Q: The target is ureidoglycolate hydrolase from Burkholderiales.

Target sequence: MHRQLAAQALDASAFASFGEVLENRGDTRRRDFSLQFAQANNPRLWVNRLSASPPGPVLVNEMERHPNSAQTFVPMHAGRCLVVVALSDEEGNLDGTSVRAFITDGSQGVTYRPNVWHYSFTSLDGPNEVVVIMGHMDQRTDTEVRVMHEPVHVSWARSESDDRL

Starting binder: MRVGNKEIELKQSANTGDMYVVVRNLDDPSKSVVLILSPSDEDYGYFSNYAYFEGDEFKVFMRSGEGELTDEELEAIKKIVQEALR

Structure prediction before any mutation:
């Protein structure tokens, strides 16, 4: 049985439980962000090549987390991206009832706080490249993957609706 | 690959590049298991189930209470990982 979830526009207030939206829309030249690196305190940066997503909806049946590091995604090209996130319950397990889905406005990035569950950062408007920043732990990776008890079909609005104006 | 009531798949995290094996329990998804693949036992600790080769020997560490894998399932997992590494 699959739940249905419609992605919403990425909004800093709605995203606050999961992390921060990377953008600078205010009146100062510089906007600072603090990335948390608990035990994974030796950050690394790499660039992932993203293929275009199929038209959707996508099935989210597993999510990953990094308990000891923030993880940051900065798209290198214009285009909307899909962000699907979740929180842990009191026992530290993935809380399927907390799942939220967001669409970036074409230029936004995100940083997830440590331990936030997430689906693969996904490009919706063609191929893209994304800078990923994450802490590194000597002797091991800081990655956990879980299969969801109840998978989620995530849908989003088509870009053609944005062109009708 | 199907083994009894389970589906076994080798996957890669699009975010980190980590390789992992998903063992989906088709009767009860809450009993599904994920094994992170490691180059050795020294590269993985205590947060995830993991697997690695020591020479030709395929070893698996499961966290306490994470469910069980049968010998048939372990042999299937080993074959999938070996094929992907060759």

A: All structures here, and all verdicts on whether a mutation strengthens, weakens or preserves binding, are computed rather than measured.

Q: What happens on changing the binder's asparagine 15 to aspartate and arginine 63 to tyrosine?

A: The candidate ranks higher and becomes the parent sequence. In its loop, Asp15 keeps the backbone-mediated hydrogen bonds with target Trp46, Asn48 and Phe121 and lies against Phe73 and Ser120, although a hydrogen bond to Glu64 gives way to an approach of like charges. Replacing Arg63, also in a loop, removes a salt bridge to target Glu144 but also a possible repulsion from Arg146. Binder Glu66 loses its salt bridge to that arginine. Neither mutation can be credited alone.

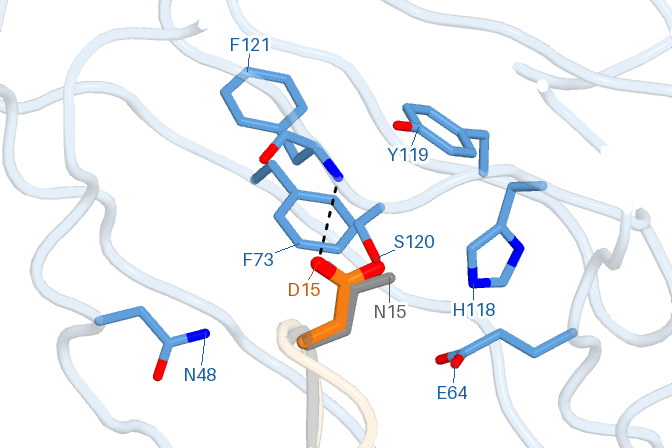
Asparagine 15 to aspartate, with the old side chain gray, the new one orange, and target residues including Asn48, Glu64 and Phe73 blue. These views use one predicted model apiece and draw its polar contacts as dashes; the description keeps to bonds found in a majority of the models.

Q: How about serine 13 to alanine with valine 22 to threonine?

A: This pair of strand mutations ranks far lower. Alanine lacks the hydroxyl that hydrogen-bonds to target Glu64, while Thr22 gains a bond to target Asn61. The binder shifts, and its Ala14 and Asp15 lose backbone bonds to target Asn48 and Trp46, respectively. New bonds elsewhere apparently do not make up for unseating that loop.

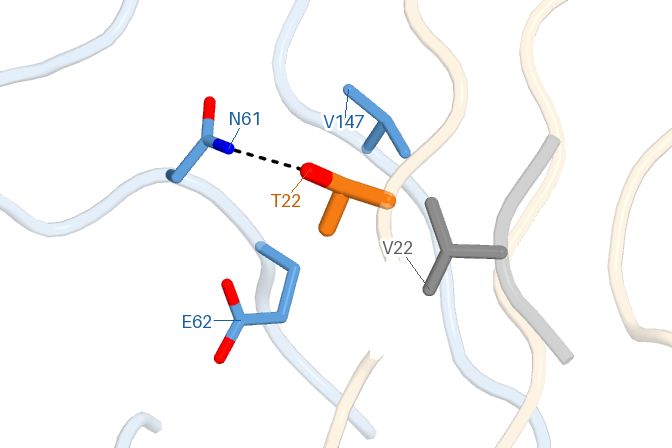
Valine 22 to threonine, beside target Asn61, Glu62 and Val147.

Q: What does proline 29 to leucine do?

A: It is predicted to improve binding and is carried forward. The loop proline only grazes target Val147, Met148 and His149, whereas leucine rests against His149 and Pro151. Its longer nonpolar side chain probably reaches ring surfaces that proline cannot cover.

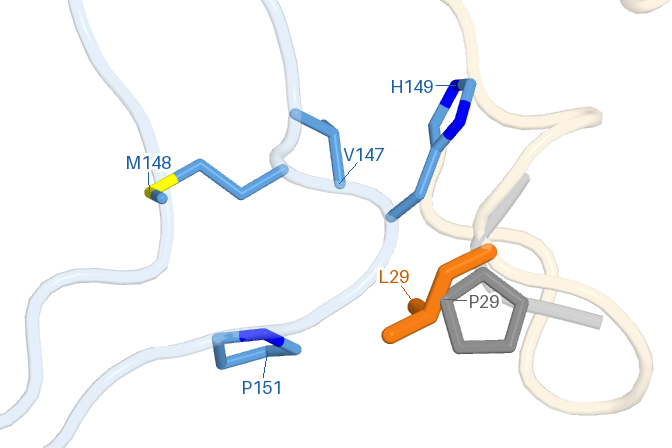
Proline 29 to leucine, near target His149 and Pro151.

Q: And aspartate 15 to glutamate, serine 30 to aspartate and serine 32 to aspartate?

A: The modelled interface deteriorates. Glu15 reaches target Gln71 and His118 with hydrogen bonds but remains near the negative Glu64. Asp32 keeps the contact with target Val147, and Asp30 adds a bond to target His149, yet binder Leu29 loses its hold on His149 and Pro151. That lost packing may outweigh the polar gains.

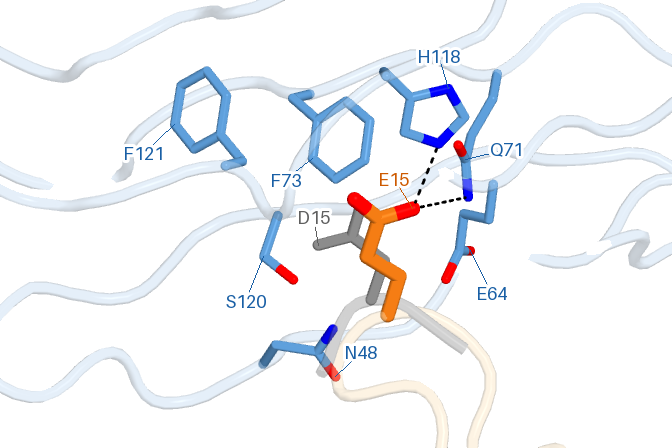
Aspartate 15 to glutamate, among target Glu64, Gln71, Phe73 and His118.

Q: How does valine 34 to proline fare?

A: It ranks lower. Both side chains touch target Val145, but proline has no backbone NH and generally suits strands poorly, so it may distort this one. Binder Ser64 also loses a hydrogen bond to the Val145 backbone, while binder Tyr44 and Tyr46 pick up contacts.

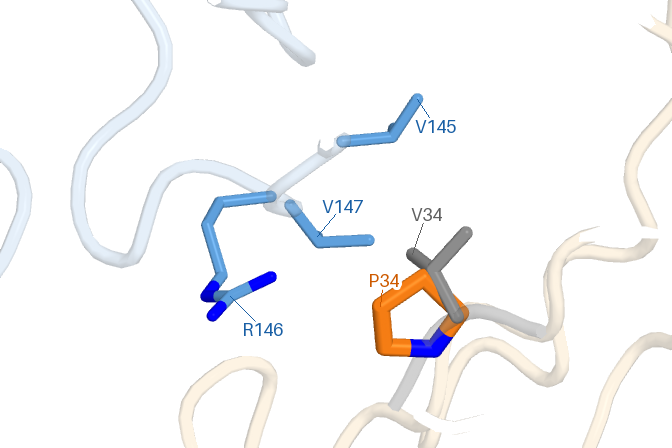
Valine 34 to proline, opposite target Val145, Arg146 and Val147.

Q: What about arginine 24 to leucine plus aspartate 56 to lysine?

A: Predicted binding is about the same, so the parent sequence stays. Strand position 24 trades a salt bridge with target Glu62 for nonpolar contact with Val147, perhaps an even exchange. Loop position 56 has no consistent target partner with either charge.

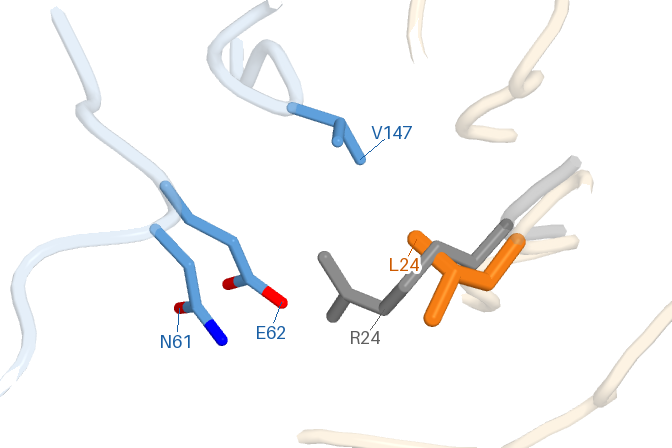
Arginine 24 to leucine, near target Glu62 and Val147.

Q: What comes of glycine 65 to arginine?

A: The candidate ranks about level and is not kept. The loop glycine brushes target Arg146, and arginine finds no lasting partner. Elsewhere, binder Asp18 and Tyr44 gain contacts with target Thr141, while Ser64 loses its bond to target Val145.

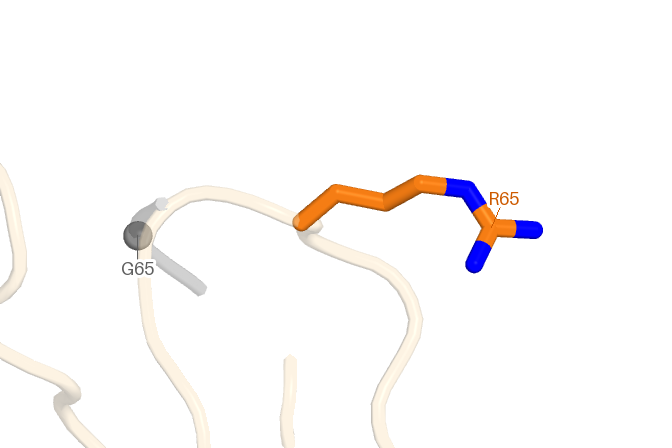
Glycine 65 to arginine, with the old binder overlaid on the new pose and no target residue near enough to draw.

Q: And aspartate 15 to proline with glutamate 42 to histidine?

A: Together they are predicted to impair binding. Pro15 retains the backbone bonds to target Trp46 and Asn48 and sits against Glu64, Gln71 and Phe73, but the bond to the Phe121 backbone disappears. Loop residue His42 newly meets target Gln139 and Arg140, while binder Ile36 leaves target Thr141 and Val145. Losing the polar side chain at 15 is a plausible cause, though not an isolated one.

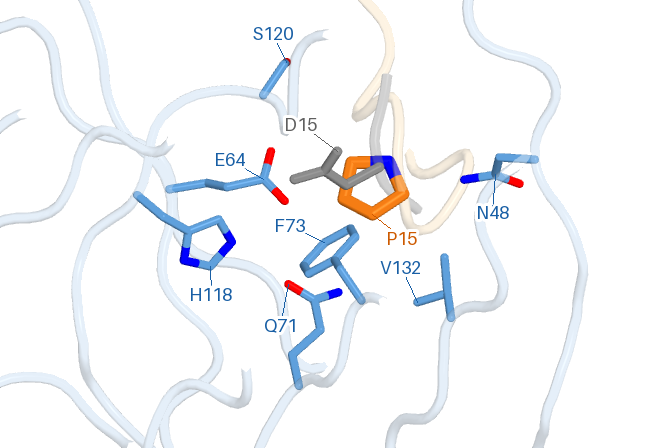
Aspartate 15 to proline, among target Glu64, Gln71 and Phe73.

Q: What follows from lysine 11 to glycine and serine 30 to lysine?

A: The ranking hardly moves, and the parent sequence stands. Glycine removes the strand's Lys11 salt bridge and packing with target Glu62, while Lys30 touches target His149 as serine does. Either that bridge is dispensable or the second mutation offsets its loss.

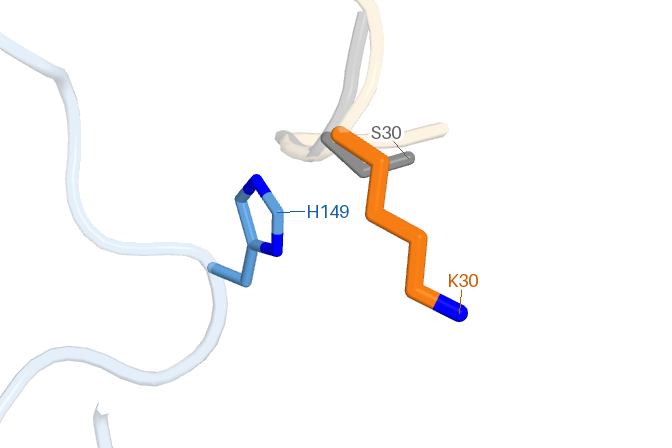
Serine 30 to lysine, beside target His149.

Q: How about serine 38 to isoleucine, glutamate 42 to aspartate and glutamate 66 to aspartate?

A: This candidate ranks higher, and all three loop mutations enter the parent sequence. The contacts do not explain why. Ile38 and Asp66 have no stable target partner, Asp42 only skims target Gln139 and Arg140, and binder Ile36 and Ser64 lose contacts with target Val145.

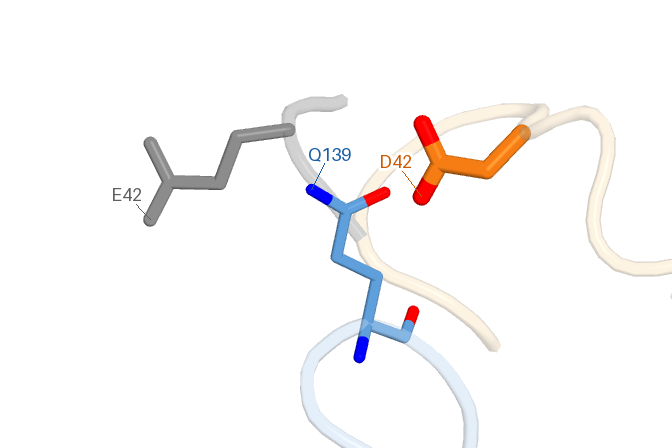
Glutamate 42 to aspartate near target Gln139, with the old binder overlaid on the new pose.

Q: What happens with tyrosine 44 to tryptophan and tyrosine 50 to glutamate?

A: The modelled interface deteriorates. Loop residue Tyr44 lies against target Arg140, a contact the bulkier tryptophan fails to keep. Strand position 50, previously out of contact, only just reaches that arginine as glutamate and forms no salt bridge. The lost aromatic contact may be responsible, or the change to the strand.

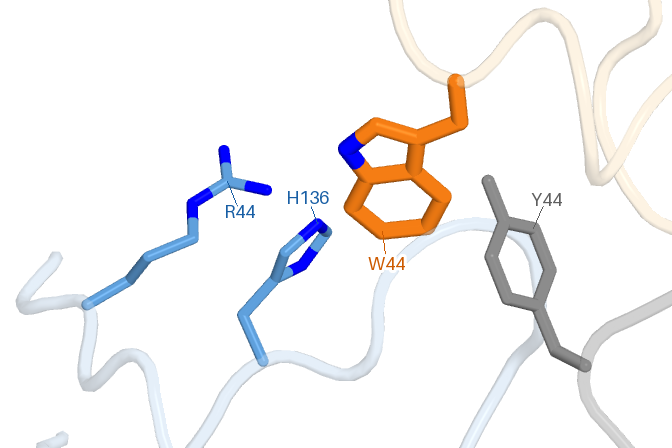
Tyrosine 44 to tryptophan near target Arg44 and His136, with the old binder overlaid on the new pose.

Q: And aspartate 15 to arginine?

A: It ranks far lower, even though a salt bridge replaces the like-charge pairing with target Glu64. Arg15 also bonds to target Ser120 and touches Gln71 and His118, but the backbone-mediated bonds with Asn48 and Phe121 are gone. This lone mutation suggests that compact size and hydrogen-bond geometry matter more here than complementary charge.

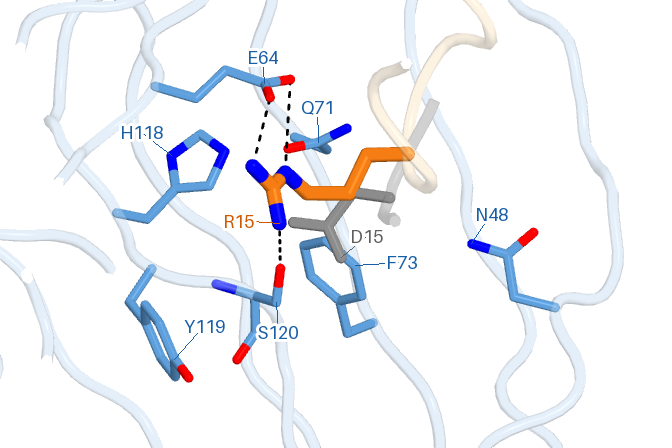
Aspartate 15 to arginine, among target Asn48, Glu64, Phe73 and Ser120.

Q: What about aspartate 15 to glutamine, tyrosine 20 to arginine and tyrosine 44 to aspartate?

A: They are predicted to impair binding severely. The binder cannot be placed reliably, so its new contacts are unknown. In the parent sequence, strand residue Tyr20 bonds to target Glu62 and covers Val145, and Tyr44 meets target Arg140. Replacing both along with Asp15 may remove too much support at once.

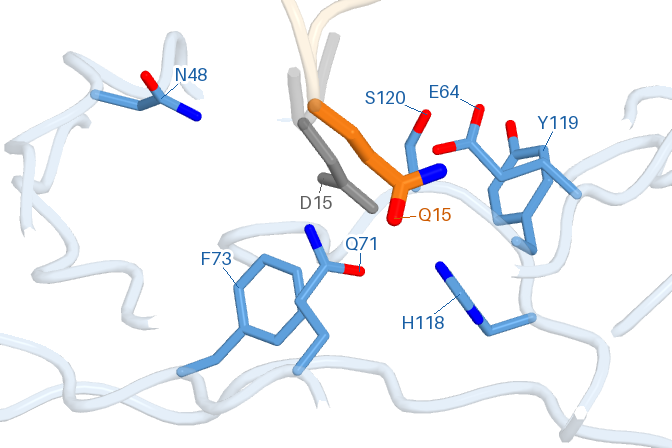
Aspartate 15 to glutamine, with target Asn48, Glu64 and Phe73.

Q: How do lysine 11 to arginine, leucine 29 to lysine and serine 32 to aspartate fare?

A: The modelled interface deteriorates sharply. Arg11 preserves the salt bridge to target Glu62, but Lys29 loses target Pro151 and scarcely reaches His149. Asp32 loosens from target Val147, and binder Ser30 leaves His149. Added charge may draw this loop off a largely nonpolar patch, though the mutations' effects cannot be separated.

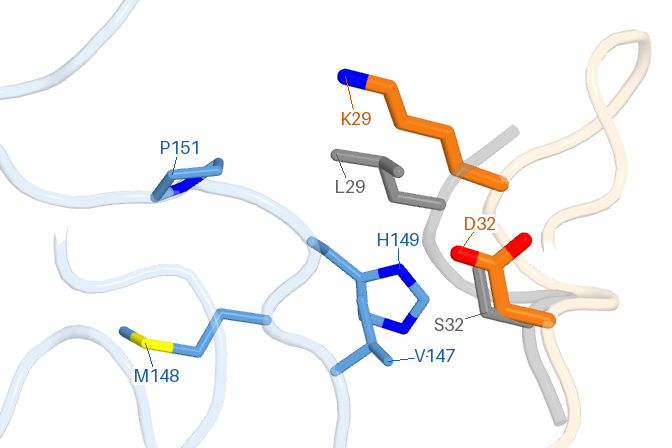
Leucine 29 to lysine and serine 32 to aspartate, facing target Val147, His149 and Pro151.

Q: What does leucine 29 to aspartate do?

A: It ranks lower. Aspartate touches target Val147 instead of His149 and Pro151. As with proline and lysine, leucine's packing is missing, which supports a preference for a nonpolar side chain with some reach.

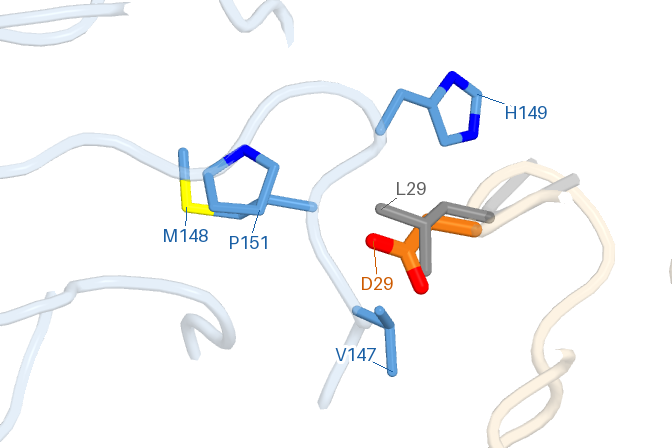
Leucine 29 to aspartate, near target Val147, His149 and Pro151.

Q: And alanine 14 to methionine with tyrosine 46 to lysine?

A: These loop mutations are predicted to impair binding. Met14 keeps the backbone bond to target Asn48 and adds contact with Ser120. Tyr46 rests on target Arg140 and Thr141, whereas Lys46 makes only glancing contact with Arg140. Swapping a ring for a positive charge beside arginine could be the cost, although methionine's bulk may contribute.

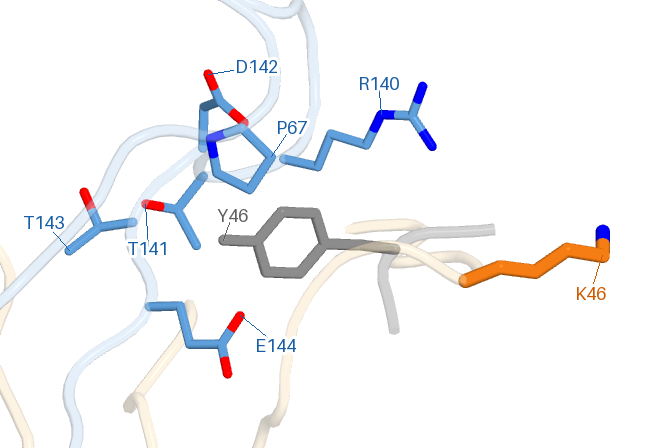
Tyrosine 46 to lysine, near target Pro67, Arg140 and Thr141.

Q: Which design ranks highest overall?

A: The one combining asparagine 15 to aspartate, proline 29 to leucine, serine 38 to isoleucine, glutamate 42 to aspartate, arginine 63 to tyrosine and glutamate 66 to aspartate. It ranks far higher than the start, and its interface is predicted with confidence.

Final binder: MRVGNKEIELKQSADTGDMYVVVRNLDDLSKSVVLILIPSDDDYGYFSNYAYFEGDEFKVFMYSGDGELTDEELEAIKKIVQEALR

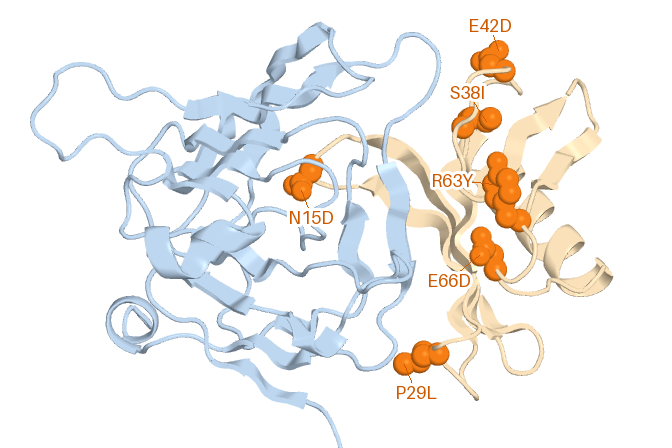
The final complex, with the target pale blue, the binder pale orange and side chains that differ from the start as orange spheres.

Q: What does this target want from a binder?

A: The predictions favor a loop at binder positions 14 and 15 that hydrogen-bonds with target Trp46, Asn48 and Phe121, with a short polar residue at 15. Aspartate appears in the best design, while arginine fares far worse, and candidates with glutamate, glutamine or proline alongside other mutations also rank lower. At position 29 they favor leucine against target His149 and Pro151, the only gain traced to a single mutation.

With less certainty, because the evidence comes from combined mutations, they favor a small hydroxyl at 13 for target Glu64, tyrosine at 20 for target Glu62 and Val145, and tyrosines at 44 and 46 against target Arg140. Binder Asp18 bonds to target Thr141 and Thr143 but is untested, and the salt bridges from positions 11 and 24 each look replaceable.

The predictions disfavor proline in place of the strand's Val34, charge at 29, possibly aspartate at 32, and new side-chain contacts gained at the expense of the backbone hydrogen bonds around position 15.